Engineer: The target is a DUF2218 domain-containing protein from Roseobacteraceae.

Target sequence: MQLHSTFSTQRGGRYLSALCHHFGRKVEAWCDADTGWVTFPFGRCDLKQDVSGLRLVISATSQADLDRVVQVVTSHLERFAFLEHPELEWNHPAETSPSAMSEPTPHH

Starting minibinder: NELLRLRREVLREQRRFLRKLRRGEVTIEDIEQELDVMDEAAGIVGETYREQLRRGGGMSRRELRRFYRNFKRNMRRYNRHLRRVLRRMKRAQ

Predicted starting complex, target first:
């Protein structure tokens, strides 16, 4: 089960590093300048940044765990990026192909 | 002016967090995260400060340096206060 979100910003690399470094004190995490990941006991977040912003892909094996990853990642990004007022919308991929599809409009 | 906007936002966040701290509504983890949040904010303000020094803008170089010195002093005072609270809370555990 996956959800995707994009935050438009010129500071995607800063937030990528901040998220991975912060979570990496408690769980397994890694990043370089453009990509990163965080592995929680209940799911995973993959991150990628470029000049247009920060893309996040979260995954978990249950809806309850997916909701937990959404809450944790959203709350932390909102605090790190409070100077830019992020408004994250999490989108389900087209239902039968979890990672390869174009995103529908937010909120399904 | 972008630096003035950034300072206003940082001060607002500091007041928000101090209000929660006075109410006893924060955990050790909340304080640790707030310190990390302030590190990121300081980075952004520093980047903006250096860009305005290069390009010029509304503030003179002297005004920019005074602004940034005062911003750093405020940040150091805030962070020192939070670290003191953090030490007390860790000892009480």
């Amino acid at each position: 089960m996956q959800l995707h979100s994009t935050f438009s910003t010129q500071r995607g690399g800063r937030y990528l590093s901040a998220l991975c470094h912060h979570f990496g004190r408690k769980v397994e995490a890694w990043c370089d300048a453009d990509t990163g990941w965080v592995t929680f006991p209940f799911g995973r977040c993959d991150l990628k940044q470029d000049v247009s912003g920060l893309r996040l892909v979260i995954s978990a094996t249950s809806q309850a765990d997916l909701d937990r990853v959404v809450q944790v990642v959203t709350s932390h990004l909102e605090r790190f990026a409070f100077l830019e007022h992020p408004e994250l919308e999490w989108n389900h991929p087209a239902e039968t192909s979890p990672s390869a599809m174009s995103e529908p409009t937010p909120h399904h | 002016n972008e630096l003035l906007r950034l300072r206003r936002e940082v001060l607002r966040e500091q007041r928000r967090f101090l209000r929660k701290l006075r109410r006893g509504e924060v955990t050790i983890e909340d304080i640790e995260q707030e310190l990390d949040v302030m590190d990121e904010a300081a980075g952004i303000v520093g980047e903006t400060y250096r860009e305005q020094l290069r390009r010029g803008g509304g503030m003179s170089r002297r005004e920019l340096r005074r602004f940034y010195r005062n911003f750093k002093r405020n940040m150091r005072r805030y962070n020192r206060h939070l670290r003191r609270v953090l030490r007390r809370m860790k000892r009480a555990q």

All structures and effects here come from computational prediction, and none has been confirmed by experiment.

The first candidate is A41R, in the binder's second helix. How does it fare?

Analyst: The modelled interface deteriorates sharply. Binder A41 rests against target F82. Arginine keeps that contact and adds a hydrogen bond to the backbone of target R79, but binder E13 and V37 both lose F82, and binder E29 loses its salt bridge to target K26. The long side chain probably crowds a spot that suits a small one. The starting sequence remains the working design.

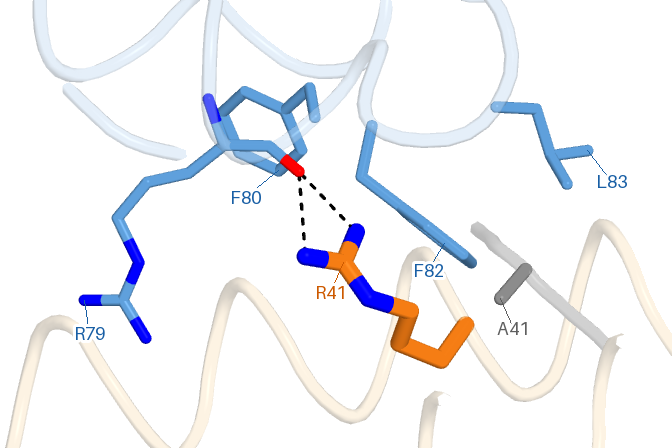
A41R with target R79, F80, F82 and L83; the old side chain is gray, the new one orange and the target's residues blue. These views use one predicted model apiece and draw its polar contacts as dashes; the text goes by what most predictions agree on, which may be fewer bonds.

Engineer: What about E13L, in the first helix?

Analyst: Predicted binding is much weaker, so E13 stays. Leucine lies against target F82 just as glutamate does, yet binder M38 loses F82, binder I44 loses target R14, and the salt bridge to target K26 goes. A hydrophobic residue might seem a natural partner for phenylalanine, but the positively charged target R79 is also nearby and may favor an acid here.

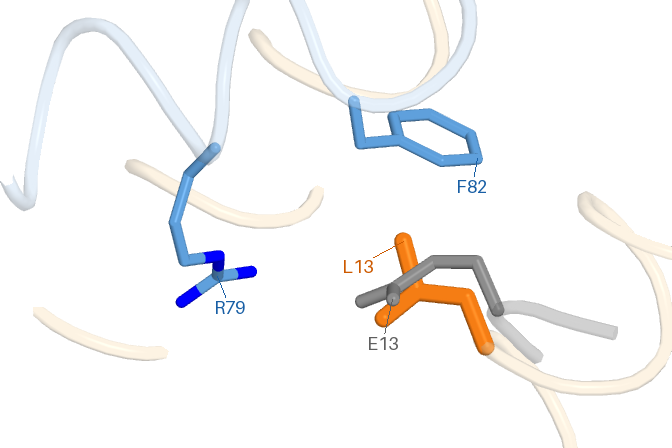
E13L alongside target R79 and F82.

Engineer: And V10L, a turn earlier in that helix?

Analyst: It comes out level in the prediction and is not kept. Valine and leucine both only graze target F82 and L83, so the extra carbon adds no real packing. Binder I44 and E47 lose their contacts with target R14, at no evident cost.

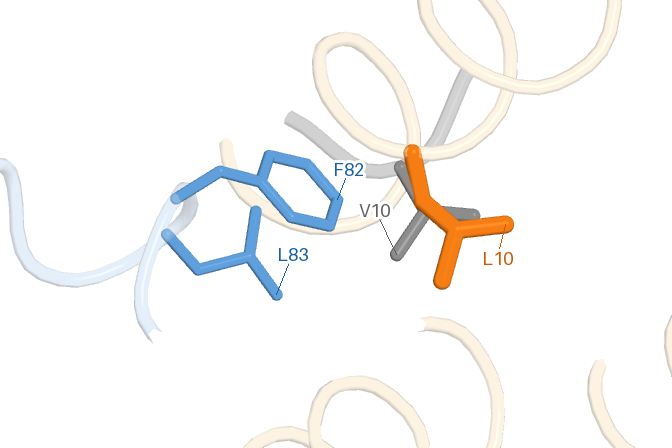
V10L with target F82 and L83.

Engineer: What happens with I44Q/E47W, both in the second helix?

Analyst: The modelled interface is about as good as before. Glutamine keeps isoleucine's contacts with target R11 and L83 but not R14, while tryptophan gives up E47's salt bridge to R14 and finds no lasting partner. Elsewhere, binder E40 gains a salt bridge to target R11 and binder Q33 gains target H76 and F80, while contacts from binder D36 and E40 to target H22 and F80 disappear. These changes may cancel out. The working design is unchanged.

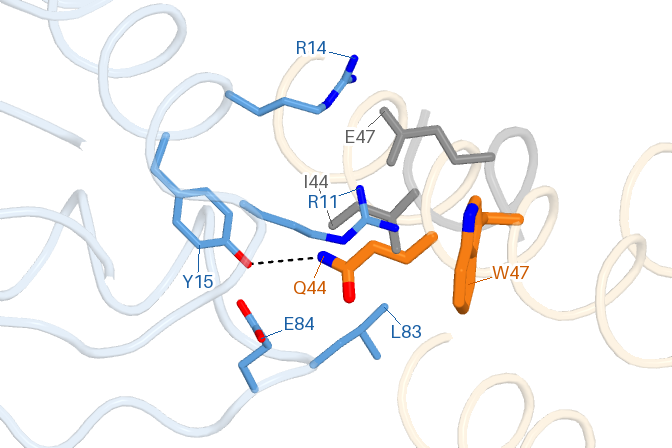
I44Q/E47W with target R11, R14, Y15, L83 and E84.

Engineer: How does E13L/E34P do, with one replacement in each helix?

Analyst: It comes out far behind and is dropped. Binder L13 again touches target F82, while proline removes E34's salt bridge to target R79 and makes no stable contact. Proline can also disrupt a helix, but E13L alone already causes a large setback, so the proline's share is unknown.

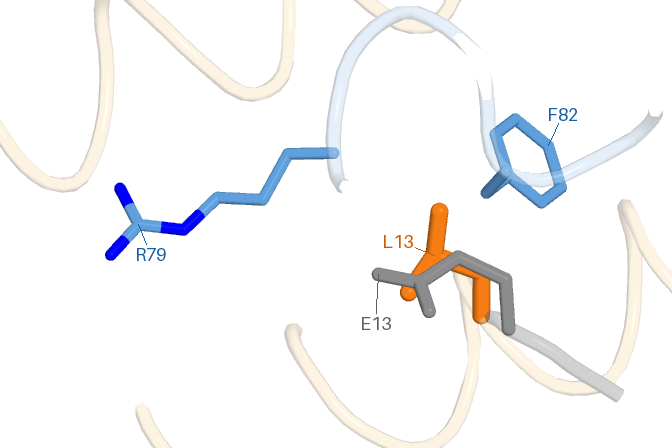
The E13L replacement with target R79 and F82.

Engineer: Next is L6M, near the start of the first helix.

Analyst: Predicted binding is stronger, and this becomes the working design. Methionine lies against target L83, as leucine does, but its surroundings change. Binder V10 now settles against target F82 and L83, and binder E13 forms a salt bridge with target R79, although binder E9 loses L83. The flexible, unbranched side chain may let the helix sit more snugly against this hydrophobic loop.

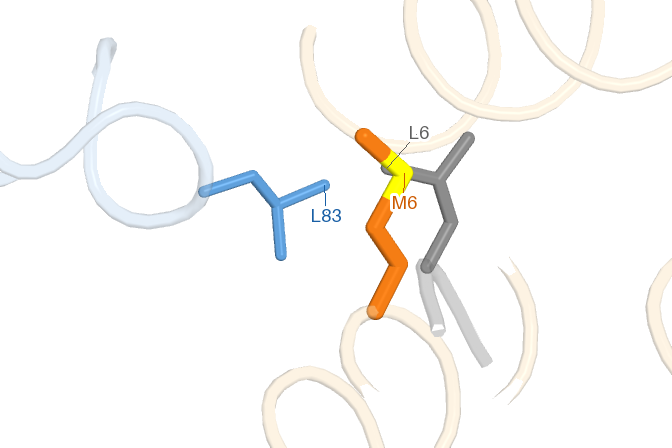
L6M beside target L83.

Engineer: With M6 in place, what does E32D do in the second helix?

Analyst: The prediction is essentially unchanged, and E32 stays. Either acid only brushes target R25, so shortening the side chain while keeping its charge seems to disturb little.

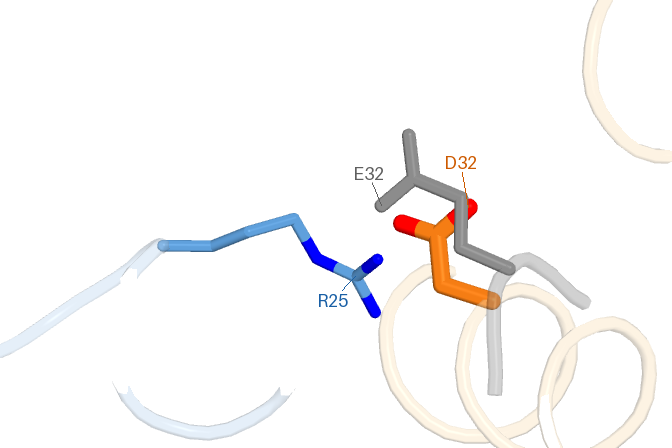
E32D beside target R25.

Engineer: And D36Y, a turn further along?

Analyst: The modelled interface deteriorates greatly. Binder D36 forms a salt bridge with target R25 and touches target F80. Tyrosine lies against target H22, R25 and F80 but cannot supply the charge, and binder E29 loses its packing against target K26. The ring apparently cannot make up for a compact acid paired with arginine, so D36 is retained.

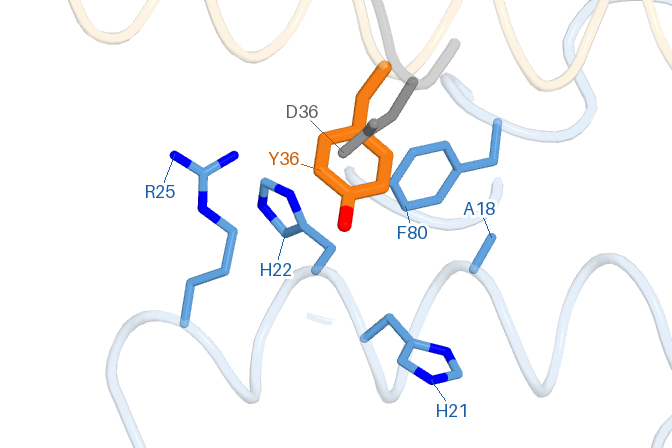
D36Y among target A18, H21, H22, R25 and F80.

Engineer: What is the outcome for V10I/E47Q, which changes both helices?

Analyst: Predicted binding is far weaker, and neither is kept. Isoleucine preserves valine's contacts with target F82 and L83. In the working design, binder E47 forms salt bridges with target R11 and R14, whereas glutamine offers only a hydrogen bond to R11. Binder I44 also loses R14, while binder E9 regains L83. The lost charge could matter, but the earlier candidate containing E47W holds level, so crowding by isoleucine is possible too. This pair cannot separate the two.

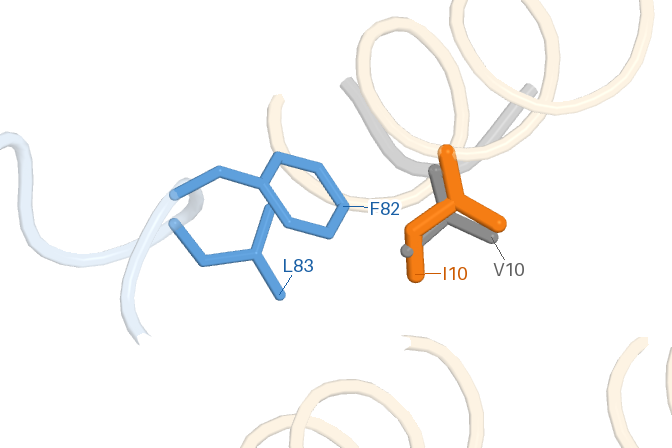
The V10I replacement with target F82 and L83.

Engineer: How about E9N, in the first helix?

Analyst: That one comes out behind. Binder E9 hydrogen-bonds to target H85 in the working design, while asparagine only skims target F82, L83 and H85. Binder V10 loses L83 as well. The shorter, neutral side chain probably cannot hold the histidine, and E9 stays.

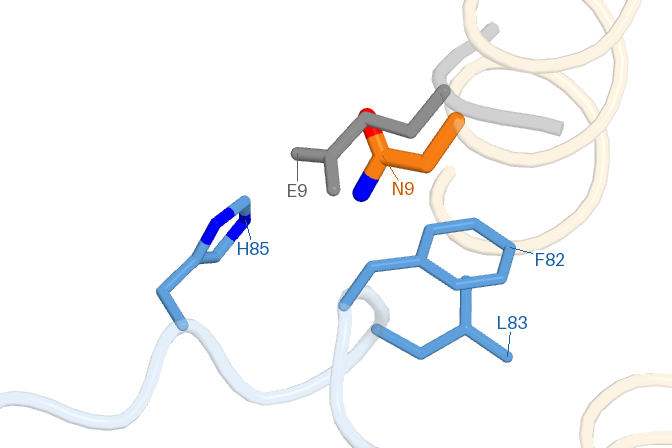
E9N with target F82, L83 and H85.

Engineer: What if E29Q/E34N neutralizes two acids in the second helix?

Analyst: Predicted binding holds about steady. Binder E29's salt bridge and packing with target K26 fade to a glancing contact, and N34 loses E34's salt bridge to target R79 without finding another partner. Both bridges seem dispensable, perhaps because water competes for exposed charges, or because binder E13 still pairs with R79. The pair is not carried forward.

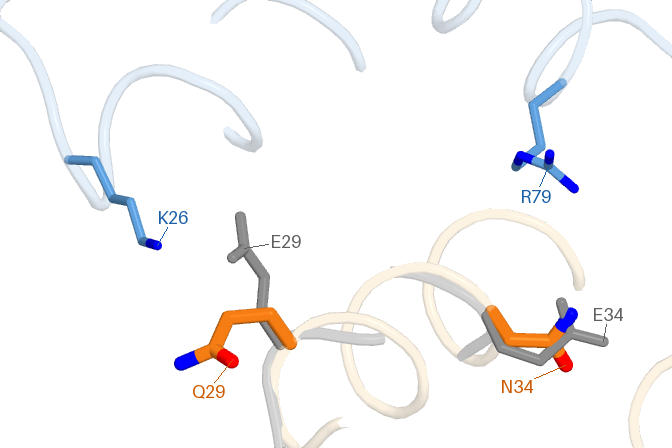
E29Q/E34N with target K26 and R79.

Engineer: What does Q33Y/E40T do, in the same helix?

Analyst: The modelled interface improves, and both replacements join M6 in the working design. Binder Q33 touches target H22 and R79 and hydrogen-bonds to R79. Tyrosine gives up that bond but spreads across target H22, H76, R79 and F80, a largely aromatic patch that plausibly suits a ring. Threonine trades E40's contacts with target R14, A18 and F80, including the R14 salt bridge, for one with target Y15. Binder I44 also loses R14. Neither replacement appears alone, so the gain belongs to the pair.

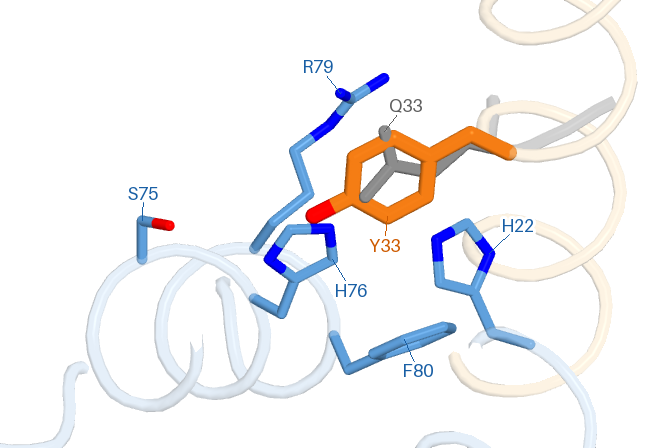
The Q33Y replacement with target H22, S75, H76, R79 and F80.

Engineer: From there, how does R5F/E47R fare, with one change in each helix?

Analyst: Predicted binding is weaker, so both are dropped. Binder R5 donates a hydrogen bond to the backbone of target L83, which phenylalanine's ring cannot do, and F5 only grazes target L83 and H85. Binder E9 loses its bond to H85 and binder V10 loses L83. Binder R47 has no lasting contact, replacing E47's salt bridges to target R11 and R14 with a like charge. Binder T40 gains target F80 and binder I44 regains R14, but that apparently falls short. Either replacement could be responsible.

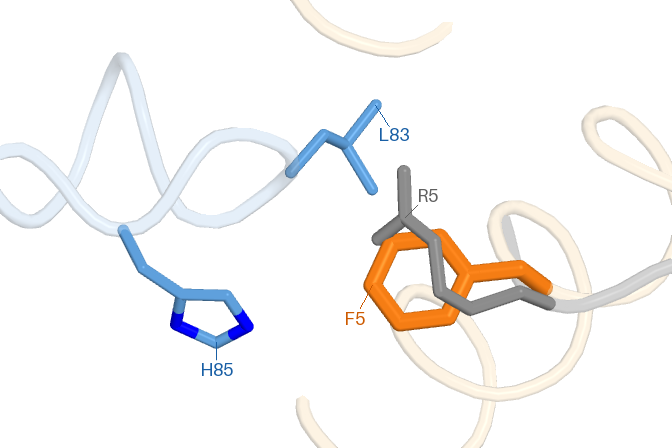
The R5F replacement with target L83 and H85.

Engineer: And R5H/G43E, again spanning both helices?

Analyst: It comes out behind the working design, which stays as it is. Glutamate turns glycine's faint contact with target R14 into packing and a salt bridge. Histidine, however, loses R5's bond to the backbone of target L83 and only brushes target H85, and binder E9 again loses its bond to H85. That recurring loss suggests R5 helps position the first helix, though G43E could carry a cost of its own.

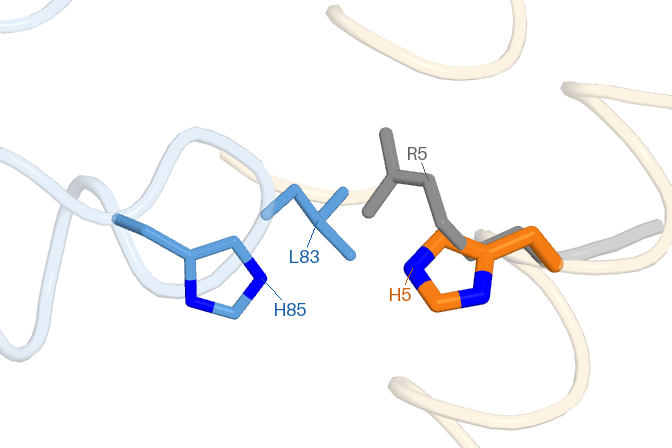
The R5H replacement with target L83 and H85.

Engineer: What about a tryptophan in each helix, R5W/T40W?

Analyst: The modelled interface deteriorates markedly, and neither is kept. Binder W5 lies against target L83 without arginine's backbone bond. Binder W40 touches target R14, Y15, F80 and L83, where threonine touches only Y15. Binder Y33 gains a bond to the backbone of target H76, but binder I44 loses Y15 and binder T48 loses its hydrogen bond to target R11. The bulky W40 may displace that stretch of helix, although its effect cannot be separated from that of W5.

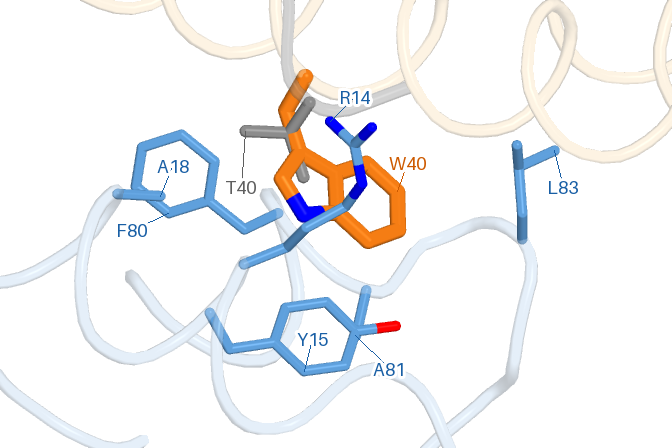
The T40W replacement with target R14, Y15, A18, F80, A81 and L83.

Engineer: How does E29D do, in the second helix?

Analyst: Predicted binding is about the same, and E29 stays. Aspartate keeps the salt bridge to target K26 but loses glutamate's packing against it. Together with the candidate containing E29Q, this suggests a tolerant position.

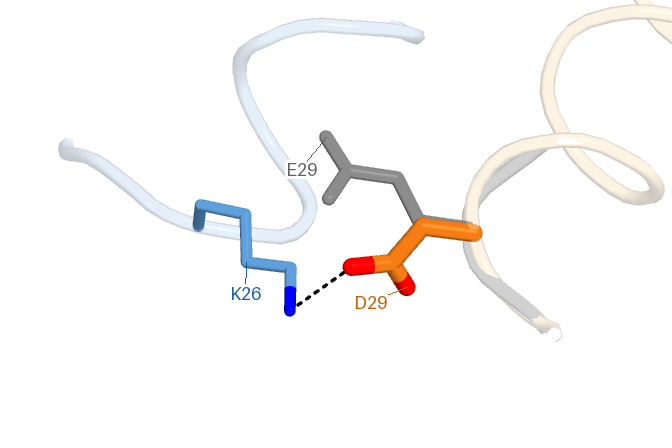
E29D beside target K26.

Engineer: Which design is best overall?

Analyst: The one carrying L6M/Q33Y/E40T. It comes out far ahead of the starting design in the prediction, and its interface is modelled with confidence.

Final sequence: NELLRMRREVLREQRRFLRKLRRGEVTIEDIEYELDVMDTAAGIVGETYREQLRRGGGMSRRELRRFYRNFKRNMRRYNRHLRRVLRRMKRAQ

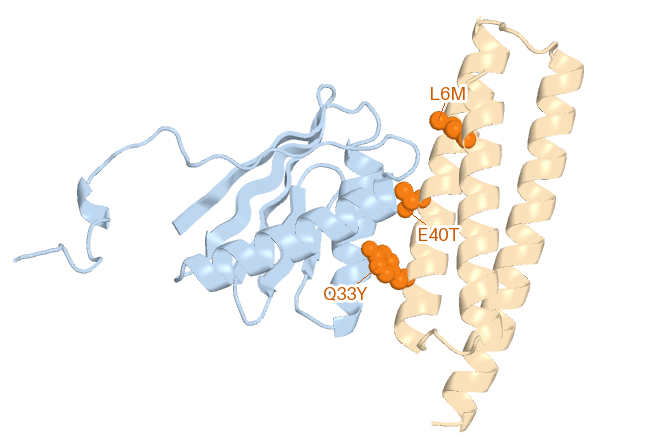
The final complex, with the target pale blue, the binder pale orange and the side chains that differ from the start as orange spheres.

Engineer: So what does this target want from a binder?

Analyst: The predictions favor close hydrophobic packing around target F80, F82 and L83, supplied by binder M6, V10, V37, M38, A41 and I44. Methionine does better than leucine at 6, and the small alanine far better than arginine at 41. They also favor an aromatic Y33 against target H22, H76, R79 and F80, together with a compact T40 against target Y15.

Around that core, the predictions favor specific polar partners: binder E13 for target R79, binder D36 for target R25, and binder E9 for target H85. Binder R5, bonded to the target's L83 backbone, and binder E47, facing target R11 and R14, look worth keeping, though both are tested only in paired replacements. Binder positions 29, 32 and 34 tolerate the conservative polar changes tried.

The changes to avoid are hydrophobic or aromatic substitutes for the acids at binder 13 and 36, a shorter neutral side chain at 9, bulk at 41 and possibly 40, and probably a ring at 5. A larger side chain that touches more of this target does not by itself make predicted binding stronger.